# An antibody Fv against a DUF5615 family PIN-like protein

The starting design was an antibody Fv set against two helices and an adjoining loop of a DUF5615 family PIN-like protein from Gammaproteobacteria. All structures and outcomes here were computed, not measured.

Target: MTGLRLLADENIAAPLVHVLRRANIDVIYVAEIASGITDDEVLEKARREGRLLLTEDKDFGELVFRMKRDLPGVIMLRLPIAPVEIYRSYVLSVLERYADKFSGCYTVIEQKRVRFRPLPTAGNGEL

Starting design: VH: EVQLVESGGGLIQPGGSLRLSCAASGLTGIVIGQSWVRQAPGKGLEWVSVIGLLGNINYADSVKGRFTISRDNSKNTLYLQMNSLRAEDTAVYYCARTSEDSVSWGQGTLVTVSS VL: DIQMTQSPSSLSASVGDRVTITCQASQDVSELLNWYQQKPGKAPKLLIYDATKLQTGVPSRFSGSGSGTDFTFTISSLQPEDIATYYCQQYYSKPITFGQGTRLEIK

The predicted pose of the binder on its target:
């Protein structure tokens, strides 16, 4: 269960993506791929490549549940608006601490808690 | 202050094996990456391998299948197992440790592969 | 693989001069480029990370600029202790690669 692979939505701050890459986390950043990529295309790329979606967009998270997409997982950041330096250590520590719990889940990372919800198409329950 | 000390270098014949160690002390903050970088005599820097925050590993093509990076977090030590050594592996081997906004380097350990 | 090409390969300058070293990536590396200083007989030392950010404790005469494929490293007023070889390094994709180095000497 090593090698968490992410697809970061264009709403994720570029400096956070840079820190994740310095941590040797495999991250594809939508803002670097193509302009005009749709939410559906983002979700399909994540599914096809076995990547967990990293996003700050709650509408995106609702789309996943409503459409019952078969995704490896979703990580939603719900943090106060702040420079990346304020929250990056917390995000990194959450990723490290819970690395084996994200698969098959819709995870919300908040300032003081991390919440896990099984996705409708979650795998065999190796959580 | 972060201090990194490499050890395990030496003279070895082609085909031989060595295990390098890198002991870390004075650690502050979250350590997000640990790497080996080598420098052949009189040459530039060449990345060898990395192990990231979540344990994901990558190797340079020139060492893939022959070298194995590992770590023991309880001892704050990074390792490089080098097998099937070749003359072109002769270099000073540095360990490097990445935090959120800095990179620390050890002093290096010399590996010489010669018949 | 992304190749990193530094210019010039070597350079001599006088104390007080402005020194500029360039680094060109064969592909877009965004801002994921670092600059290292290596003094003779010593390990490399990080000076600039993510193209423009000055490492804590590094003198302000050092700076970096650029993004994408073209990057510049500048010493605004050269000091005698700046004799070293300077390397750029991308970490946008694996394999991680370094420039060939620029050897800086004082006239």
């Amino acid at each position: 269960m090593t090698g968490l692979r992410l697809l970061a939505d264009e709403n994720i701050a570029a400096p956070l993506v840079h820190v994740l890459r310095r941590a040797n986390i495999d991250v594809i950043y939508v803002a670097e791929i193509a302009s005009g990529i749709t939410d559906d295309e983002v979700l399909e790329k994540a599914r096809r490549e076995g990547r967990l979606l990293l996003t700050e967009d709650k509408d995106f998270g609702e789309l996943v549940f409503r459409m019952k997409r078969d995704l490896p997982g979703v990580i939603m950041l719900r943090l106060p608006i702040a420079p990346v330096e304020i929250y990056r250590s917390y995000v990194l520590s959450v990723l490290e601490r819970y690395a084996d719990k994200f698969s098959g889940c819709y995870t919300v990372i908040e300032q003081k808690r991390v919440r896990f919800r099984p996705l409708p198409t979650a795998g065999n329950g190796e959580l | 202050e972060v201090q990194l000390v490499e050890s395990g270098g030496g003279l070895i014949q082609p085909g031989g094996s060595l295990r390098l160690s890198c002991a870390a002390s004075g650690l502050t903050g979250i350590v997000i990456g640990q790497s080996w970088v080598r420098q052949a005599p009189g040459k530039g820097l060449e990345w060898v391998s990395v192990i990231g925050l979540l344990g994901n590993i990558n190797y340079a093509d020139s060492v893939k299948g022959r070298f194995t990076i590992s770590r023991d977090n309880s001892k704050n030590t990074l390792y490089l197992q080098m097998n099937s050594l070749r003359a072109e592996d002769t270099a000073v081997y540095y360990c490097a440790r990445t935090s959120e906004d800095s990179v620390s380097w050890g002093q290096g350990t010399l590996v010489t592969v010669s018949s | 693989d992304i190749q990193m090409t530094q210019s010039p390969s070597s350079l001599s300058a006088s104390v007080g001069d402005r020194v500029t070293i360039t680094c060109q990536a064969s592909q877009d590396v965004s801002e994921l480029l670092n600059w290292y200083q290596q003094k003779p007989g010593k390990a490399p030392k990080l000076l600039i990370y993510d193209a423009t950010k000055l490492q804590t404790g590094v003198p302000s005469r050092f700076s970096g600029s650029g993004s994408g494929t073209d990057f510049t490293f500048t010493i605004s007023s050269l000091q005698p202790e700046d004799i070293a070889t300077y390397y750029c390094q991308q970490y946008y994709s694996k394999p991680i690669t370094f420039g060939q180095g620029t050897r800086l000497e004082i006239k």

Residues are numbered sequentially along each chain, without an antibody numbering scheme. The heavy chain covered target Arg22 to Ile25 and the helix bearing Arg88, Ser89 and Leu92. The light chain reached target His18, Arg21, Arg22, Asn24 and Glu32. Each mutant was compared with the parent sequence, meaning the best design up to that point.

## CDR-H3 and CDR-H1 against the helices

Engineered into the parent sequence, heavy-chain p.Glu100Gln loosened predicted binding. Gln kept the packing and hydrogen bonds but replaced the salt bridge to target Arg88 with a neutral hydrogen bond. Lost charge may have mattered for this otherwise similar side chain.

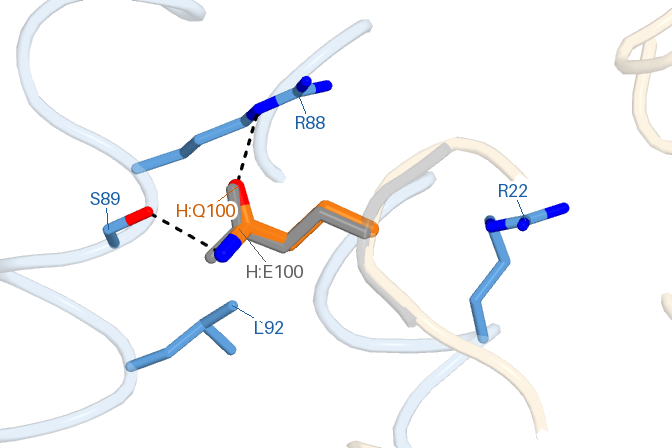
Heavy-chain p.Glu100Gln near target Arg22, Arg88, Ser89 and Leu92, with the old side chain gray, the new one orange and target residues blue. Here and below, any dashes link polar atoms that lie close in one sampled model; the text follows the consensus of the predictions, so the two can differ.

The mutant combining heavy-chain p.Ile32Leu/light-chain p.Lys94Arg had higher predicted affinity and became the parent sequence. Leu32 kept the contacts with target Arg22 and Ala23 and also reached Leu92. Arg94, in CDR-L3, hydrogen-bonded to target Asn24 as Lys had.

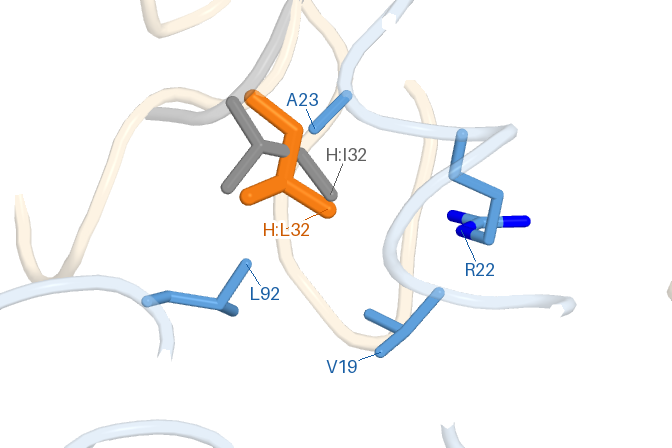
Heavy-chain p.Ile32Leu beside target Val19, Arg22, Ala23 and Leu92.

With heavy-chain p.Leu32Tyr/p.Glu100Asn introduced, predicted affinity fell sharply. The complex could not be modelled reliably. Tyr may have crowded the space Leu had filled, but the changes could not be separated.

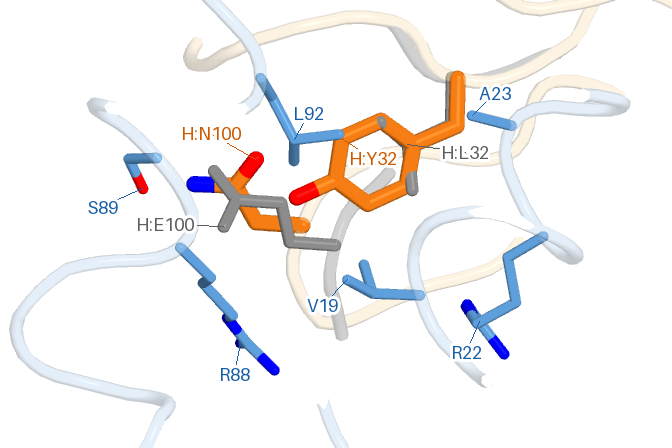
Heavy-chain p.Leu32Tyr/p.Glu100Asn laid onto the parent's pose, near target Arg22, Ala23, Arg88 and Leu92.

Following heavy-chain p.Leu32Ile, predicted affinity decreased. Ile lost the contact with target Leu92, although heavy-chain Glu100 gained one with Val19. This reversal isolated position 32 and suggested that Leu, branching farther from the backbone, reached the hydrophobic patch better.

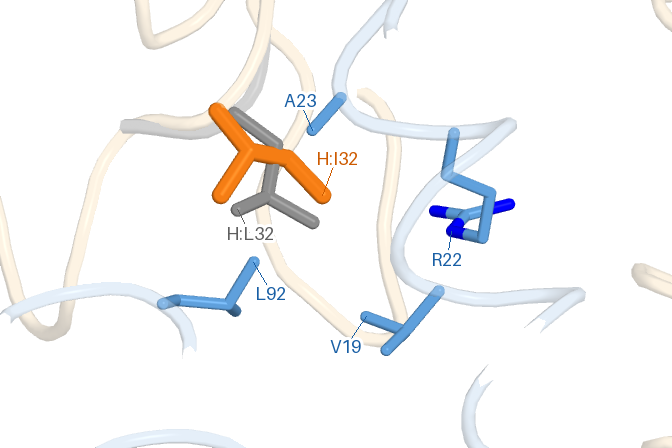
Heavy-chain p.Leu32Ile beside target Val19, Arg22, Ala23 and Leu92.

Heavy-chain p.Glu100Tyr/light-chain p.Tyr91Leu was predicted to be neutral for binding, and the parent sequence was retained. Tyr100 gave up the salt bridge but lay against target Val19, Arg88 and Leu92. Leu91, in CDR-L3, no longer reached target Arg21 and Arg22, and heavy-chain Ile30 and Leu32 also lost contacts. The new aromatic packing may have offset these losses.

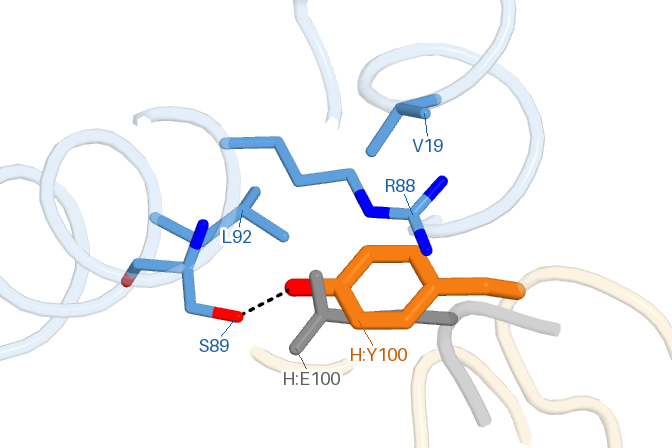
Heavy-chain p.Glu100Tyr among target Val19, Arg88, Ser89 and Leu92.

When heavy-chain p.Leu32Pro/light-chain p.Ser30Val was applied, predicted binding went down steeply. No dependable placement emerged. Pro restricts the backbone and could have distorted CDR-H1, though a cost from Val30 in CDR-L1 could not be excluded.

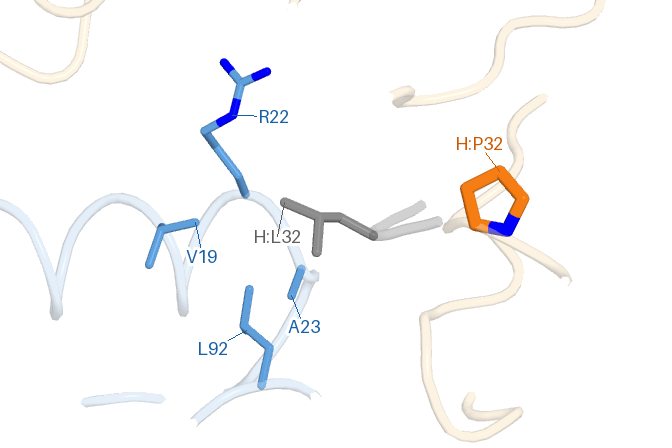
Heavy-chain p.Leu32Pro laid onto the parent's pose, near target Val19, Arg22, Ala23 and Leu92.

## The rim near target Glu32 and Asn24

Light-chain p.Ser30His tightened predicted binding and was carried forward. Ser had only grazed target His18 and Glu32, whereas His rested against Glu32. A larger polar ring plausibly suited this acidic edge, even though heavy-chain Asn56 and Ser102 and light-chain Tyr92 each lost hydrogen bonding.

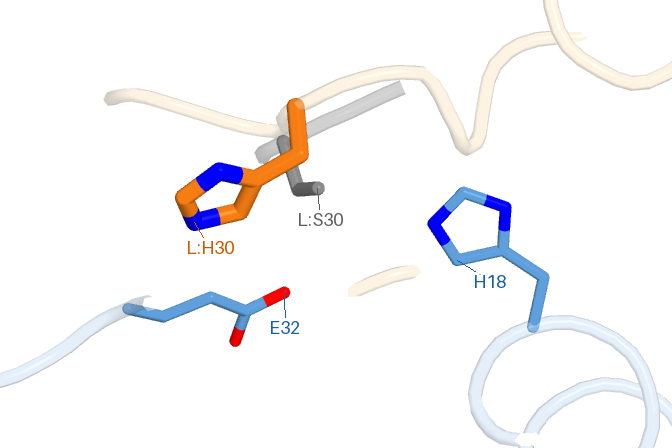
Light-chain p.Ser30His beside target His18 and Glu32.

The heavy-chain p.Asn56Gln/p.Glu100Asn mutant had predicted affinity similar to the parent's and was not kept. Gln56, in CDR-H2, held the backbone hydrogen bond to target Asn24 but left Thr2 and Gly3. Asn100 retained only its backbone bond to target Arg22. Heavy-chain Asp101 gained a salt bridge to Arg22, perhaps compensating, so Glu100's charge was not indispensable.

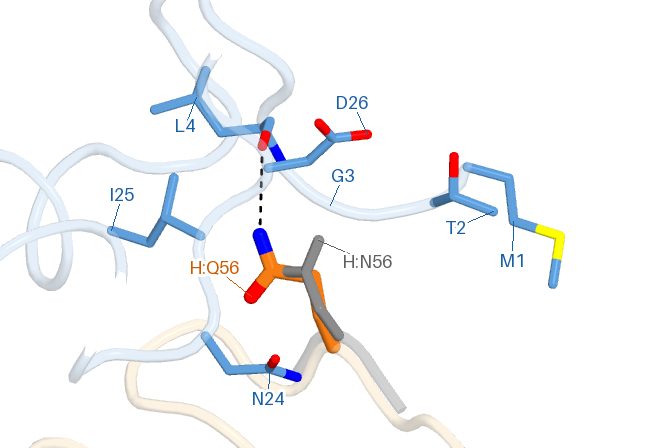
Heavy-chain p.Asn56Gln near target Thr2, Gly3 and Asn24.

With light-chain p.Tyr92Asp/p.Arg94Ser introduced, predicted affinity dropped greatly. Tyr92 had lain against target Arg21, while Asp put a negative charge near target Glu32. Ser94 lost the hydrogen bond to target Asn24. Repulsion, lost contacts or both could have been responsible.

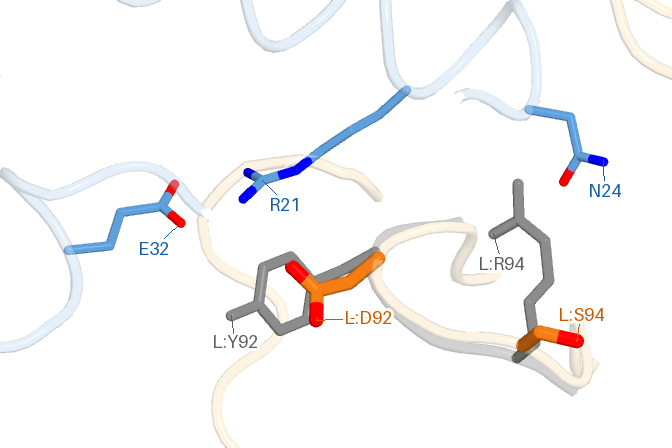
Light-chain p.Tyr92Asp/p.Arg94Ser near target Arg21, Asn24 and Glu32.

## CDR-H3, CDR-H2 and their neighbors

Following heavy-chain p.Glu100Tyr alone, predicted affinity was maintained, and the parent sequence stayed. Tyr again exchanged the salt bridge for packing that extended to target Val19, keeping hydrogen bonds to Arg22 and Ser89. Heavy-chain Ile30, Leu32 and Leu53 lost some packing, so the ring's gains may have been cancelled nearby.

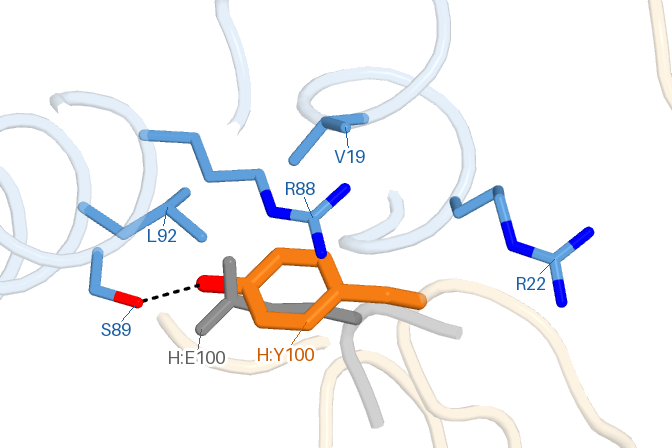
Heavy-chain p.Glu100Tyr among target Val19, Arg22, Arg88, Ser89 and Leu92.

Heavy-chain p.Ser102Met/light-chain p.Leu32Met was neutral for predicted binding and was set aside. Neither Ser nor Met at position 102 engaged the target consistently. Light-chain Met32 covered target His18 and Arg21 as Leu had, consistent with a conservative hydrophobic swap.

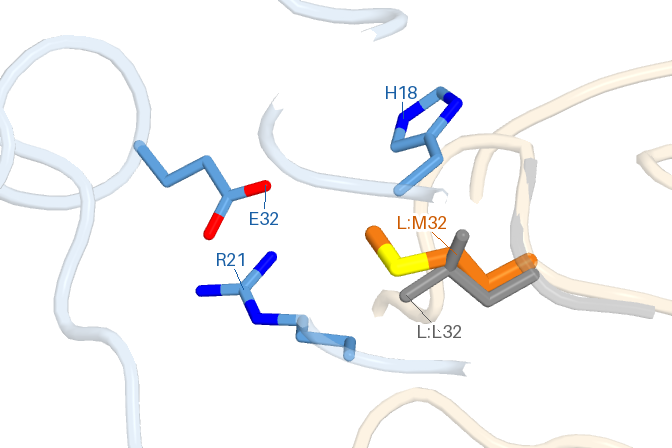
Light-chain p.Leu32Met near target His18, Arg21 and Glu32.

When heavy-chain p.Val50Thr/p.Gly52Ser was applied, predicted binding went far down. The mutant had no reliable modelled position. In the parent, Val50 lay against target Asn24 and Gly52 skimmed Ala23 and Asn24. There may have been no room for Ser, or Thr may have been too polar.

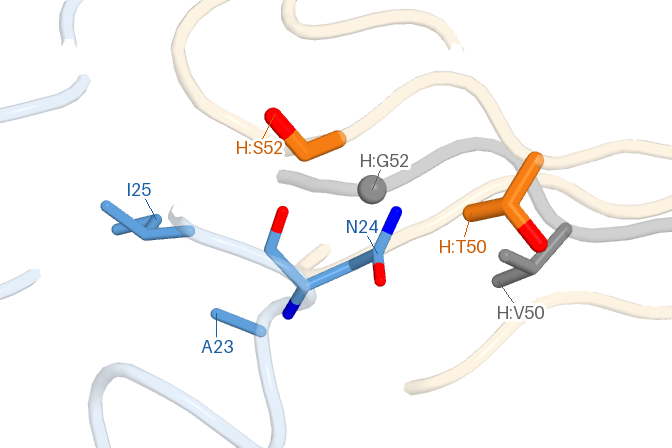
Heavy-chain p.Val50Thr/p.Gly52Ser near target Ala23, Asn24 and Ile25.

Engineered into the parent sequence, heavy-chain p.Asp101Glu/light-chain p.Arg94Leu greatly loosened predicted binding. Glu101 preserved the salt bridge to target Arg88. Leu94 could not hydrogen-bond through its side chain to target Asn24, and heavy-chain Asn58 lost its bond there while Asn56 rearranged. Disruption around Asn24 seemed the likelier cause, though neither change was tested alone.

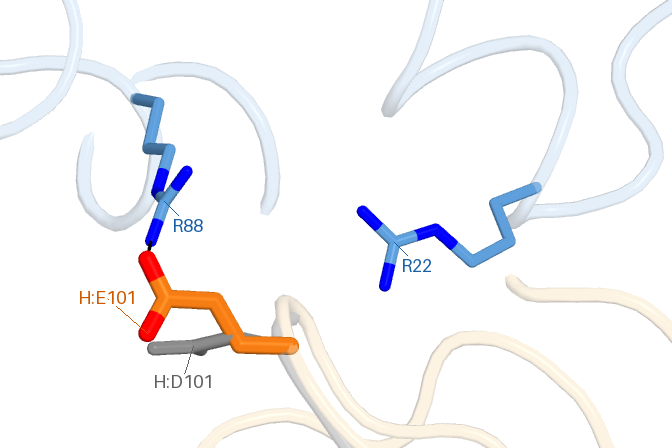
Heavy-chain p.Asp101Glu near target Arg22 and Arg88.

The heavy-chain p.Leu32Ile/p.Leu54Phe mutant had much lower predicted affinity. Its placement was too uncertain to interpret. Ile32 had already been unfavorable, and Phe54 may have added strain where Leu had fitted against target Leu4, Ile25 and Glu96.

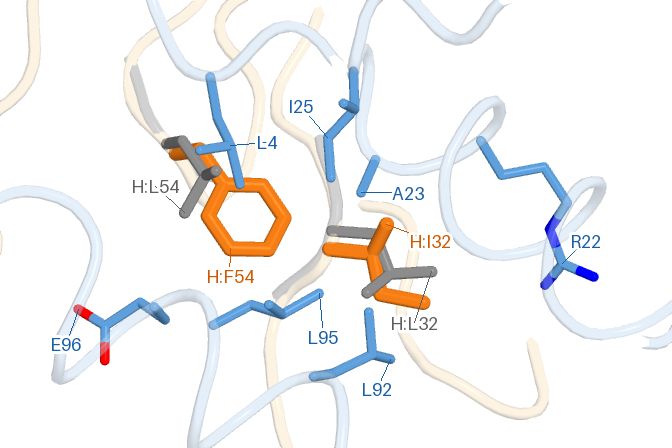
Heavy-chain p.Leu32Ile/p.Leu54Phe near target Leu4, Ala23, Ile25, Leu92 and Glu96.

## Around target His18, Arg21 and Arg22

With light-chain p.Asp50Glu introduced, predicted affinity fell steeply. Asp50, in CDR-L2, had only brushed target His18 and Arg22. Glu gained a hydrogen bond to His18, but heavy-chain Thr98 lost its packing on Arg22 and light-chain Tyr91 its packing on Arg21. The longer side chain may have unsettled its neighbors.

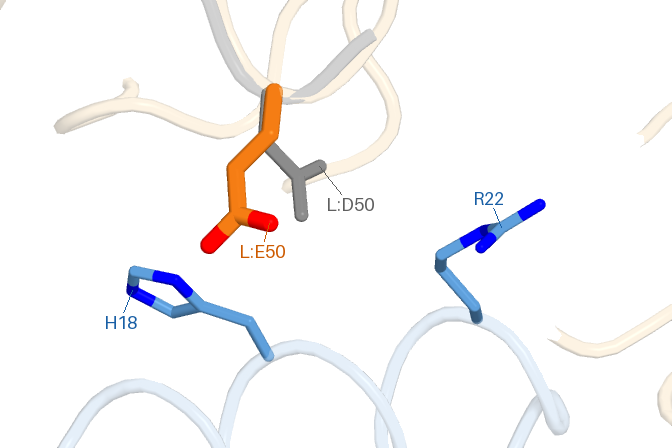
Light-chain p.Asp50Glu beside target His18 and Arg22.

Following light-chain p.Asp50Trp, predicted affinity decreased greatly. Trp spread over target Ala14, Pro15 and His18, but light-chain Glu31 left His18, and Tyr91 and Tyr92 left Arg21. As with Glu, added size apparently displaced existing contacts.

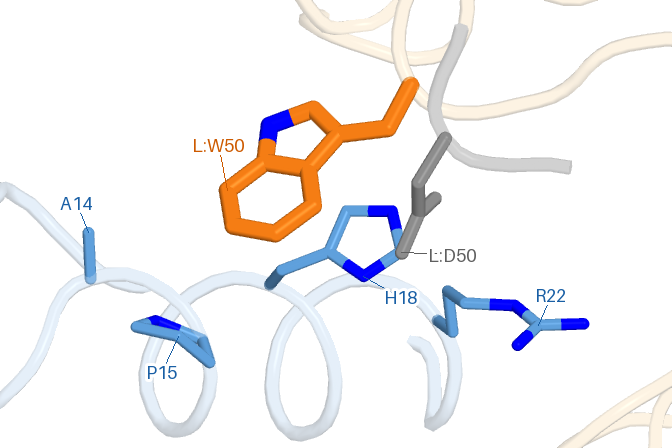
Light-chain p.Asp50Trp near target Ala14, Pro15, His18 and Arg22.

Heavy-chain p.Gly33Ala/light-chain p.Arg94Lys was favorable for predicted binding and was kept. Ala33, like Gly, only skimmed target Arg22, and Lys94 retained the hydrogen bond to target Asn24. These contacts did not explain the gain. Ala might have steadied CDR-H1, but neither change was isolated.

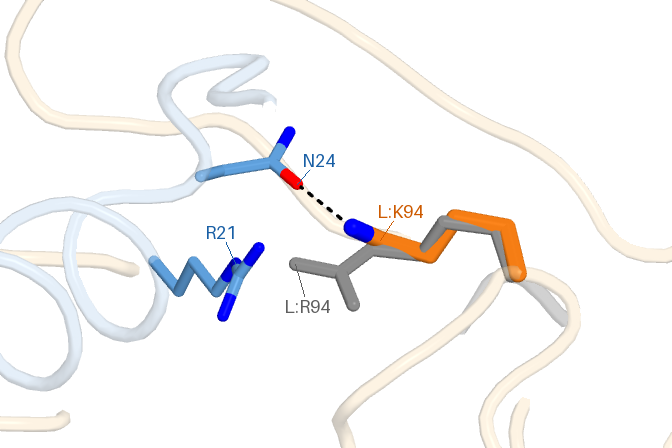
Light-chain p.Arg94Lys near target Arg21 and Asn24.

## The whole interface

That mutant was the best overall, with a confidently modelled interface and far better predicted binding than the starting design. It carried heavy-chain p.Ile32Leu/p.Gly33Ala and light-chain p.Ser30His, with light-chain position 94 back at Lys.

Final design: VH: EVQLVESGGGLIQPGGSLRLSCAASGLTGIVLAQSWVRQAPGKGLEWVSVIGLLGNINYADSVKGRFTISRDNSKNTLYLQMNSLRAEDTAVYYCARTSEDSVSWGQGTLVTVSS VL: DIQMTQSPSSLSASVGDRVTITCQASQDVHELLNWYQQKPGKAPKLLIYDATKLQTGVPSRFSGSGSGTDFTFTISSLQPEDIATYYCQQYYSKPITFGQGTRLEIK

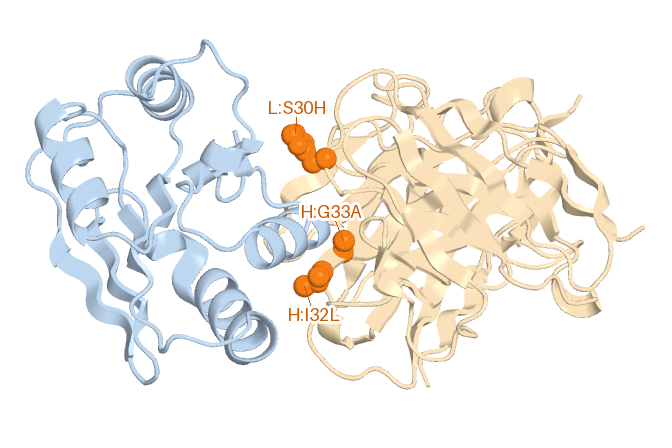
The final complex, with the target pale blue, the binder pale orange and side chains differing from the start as orange spheres.

The predictions favored close-fitting aliphatic side chains over target Ala23, Ile25 and Leu92, supplied by heavy-chain Leu32, Leu53 and Leu54. At position 32, Leu outperformed Ile, and mutants containing Tyr or Pro fared badly. Heavy-chain position 100 was more permissive: Glu paired with target Arg88 and Tyr did about as well, although Gln did worse.

Around target Asn24, the predictions favored hydrogen-bonding partners: heavy-chain Asn56 and Asn58, and a long donor, Lys or Arg, at light-chain 94. Target Arg21 and Arg22 were met by light-chain Tyr91 and Tyr92 and by the short Asp50, which formed a salt bridge with Arg22 in the final model. Near target Glu32, His was preferred to Ser at light-chain 30.

The predictions argued against enlarging light-chain Asp50. Less certainly, because these changes came in pairs, they also disfavored an acid near target Glu32, Ser or Leu at light-chain 94, extra bulk at heavy-chain 54, and altering heavy-chain Val50 and Gly52 together.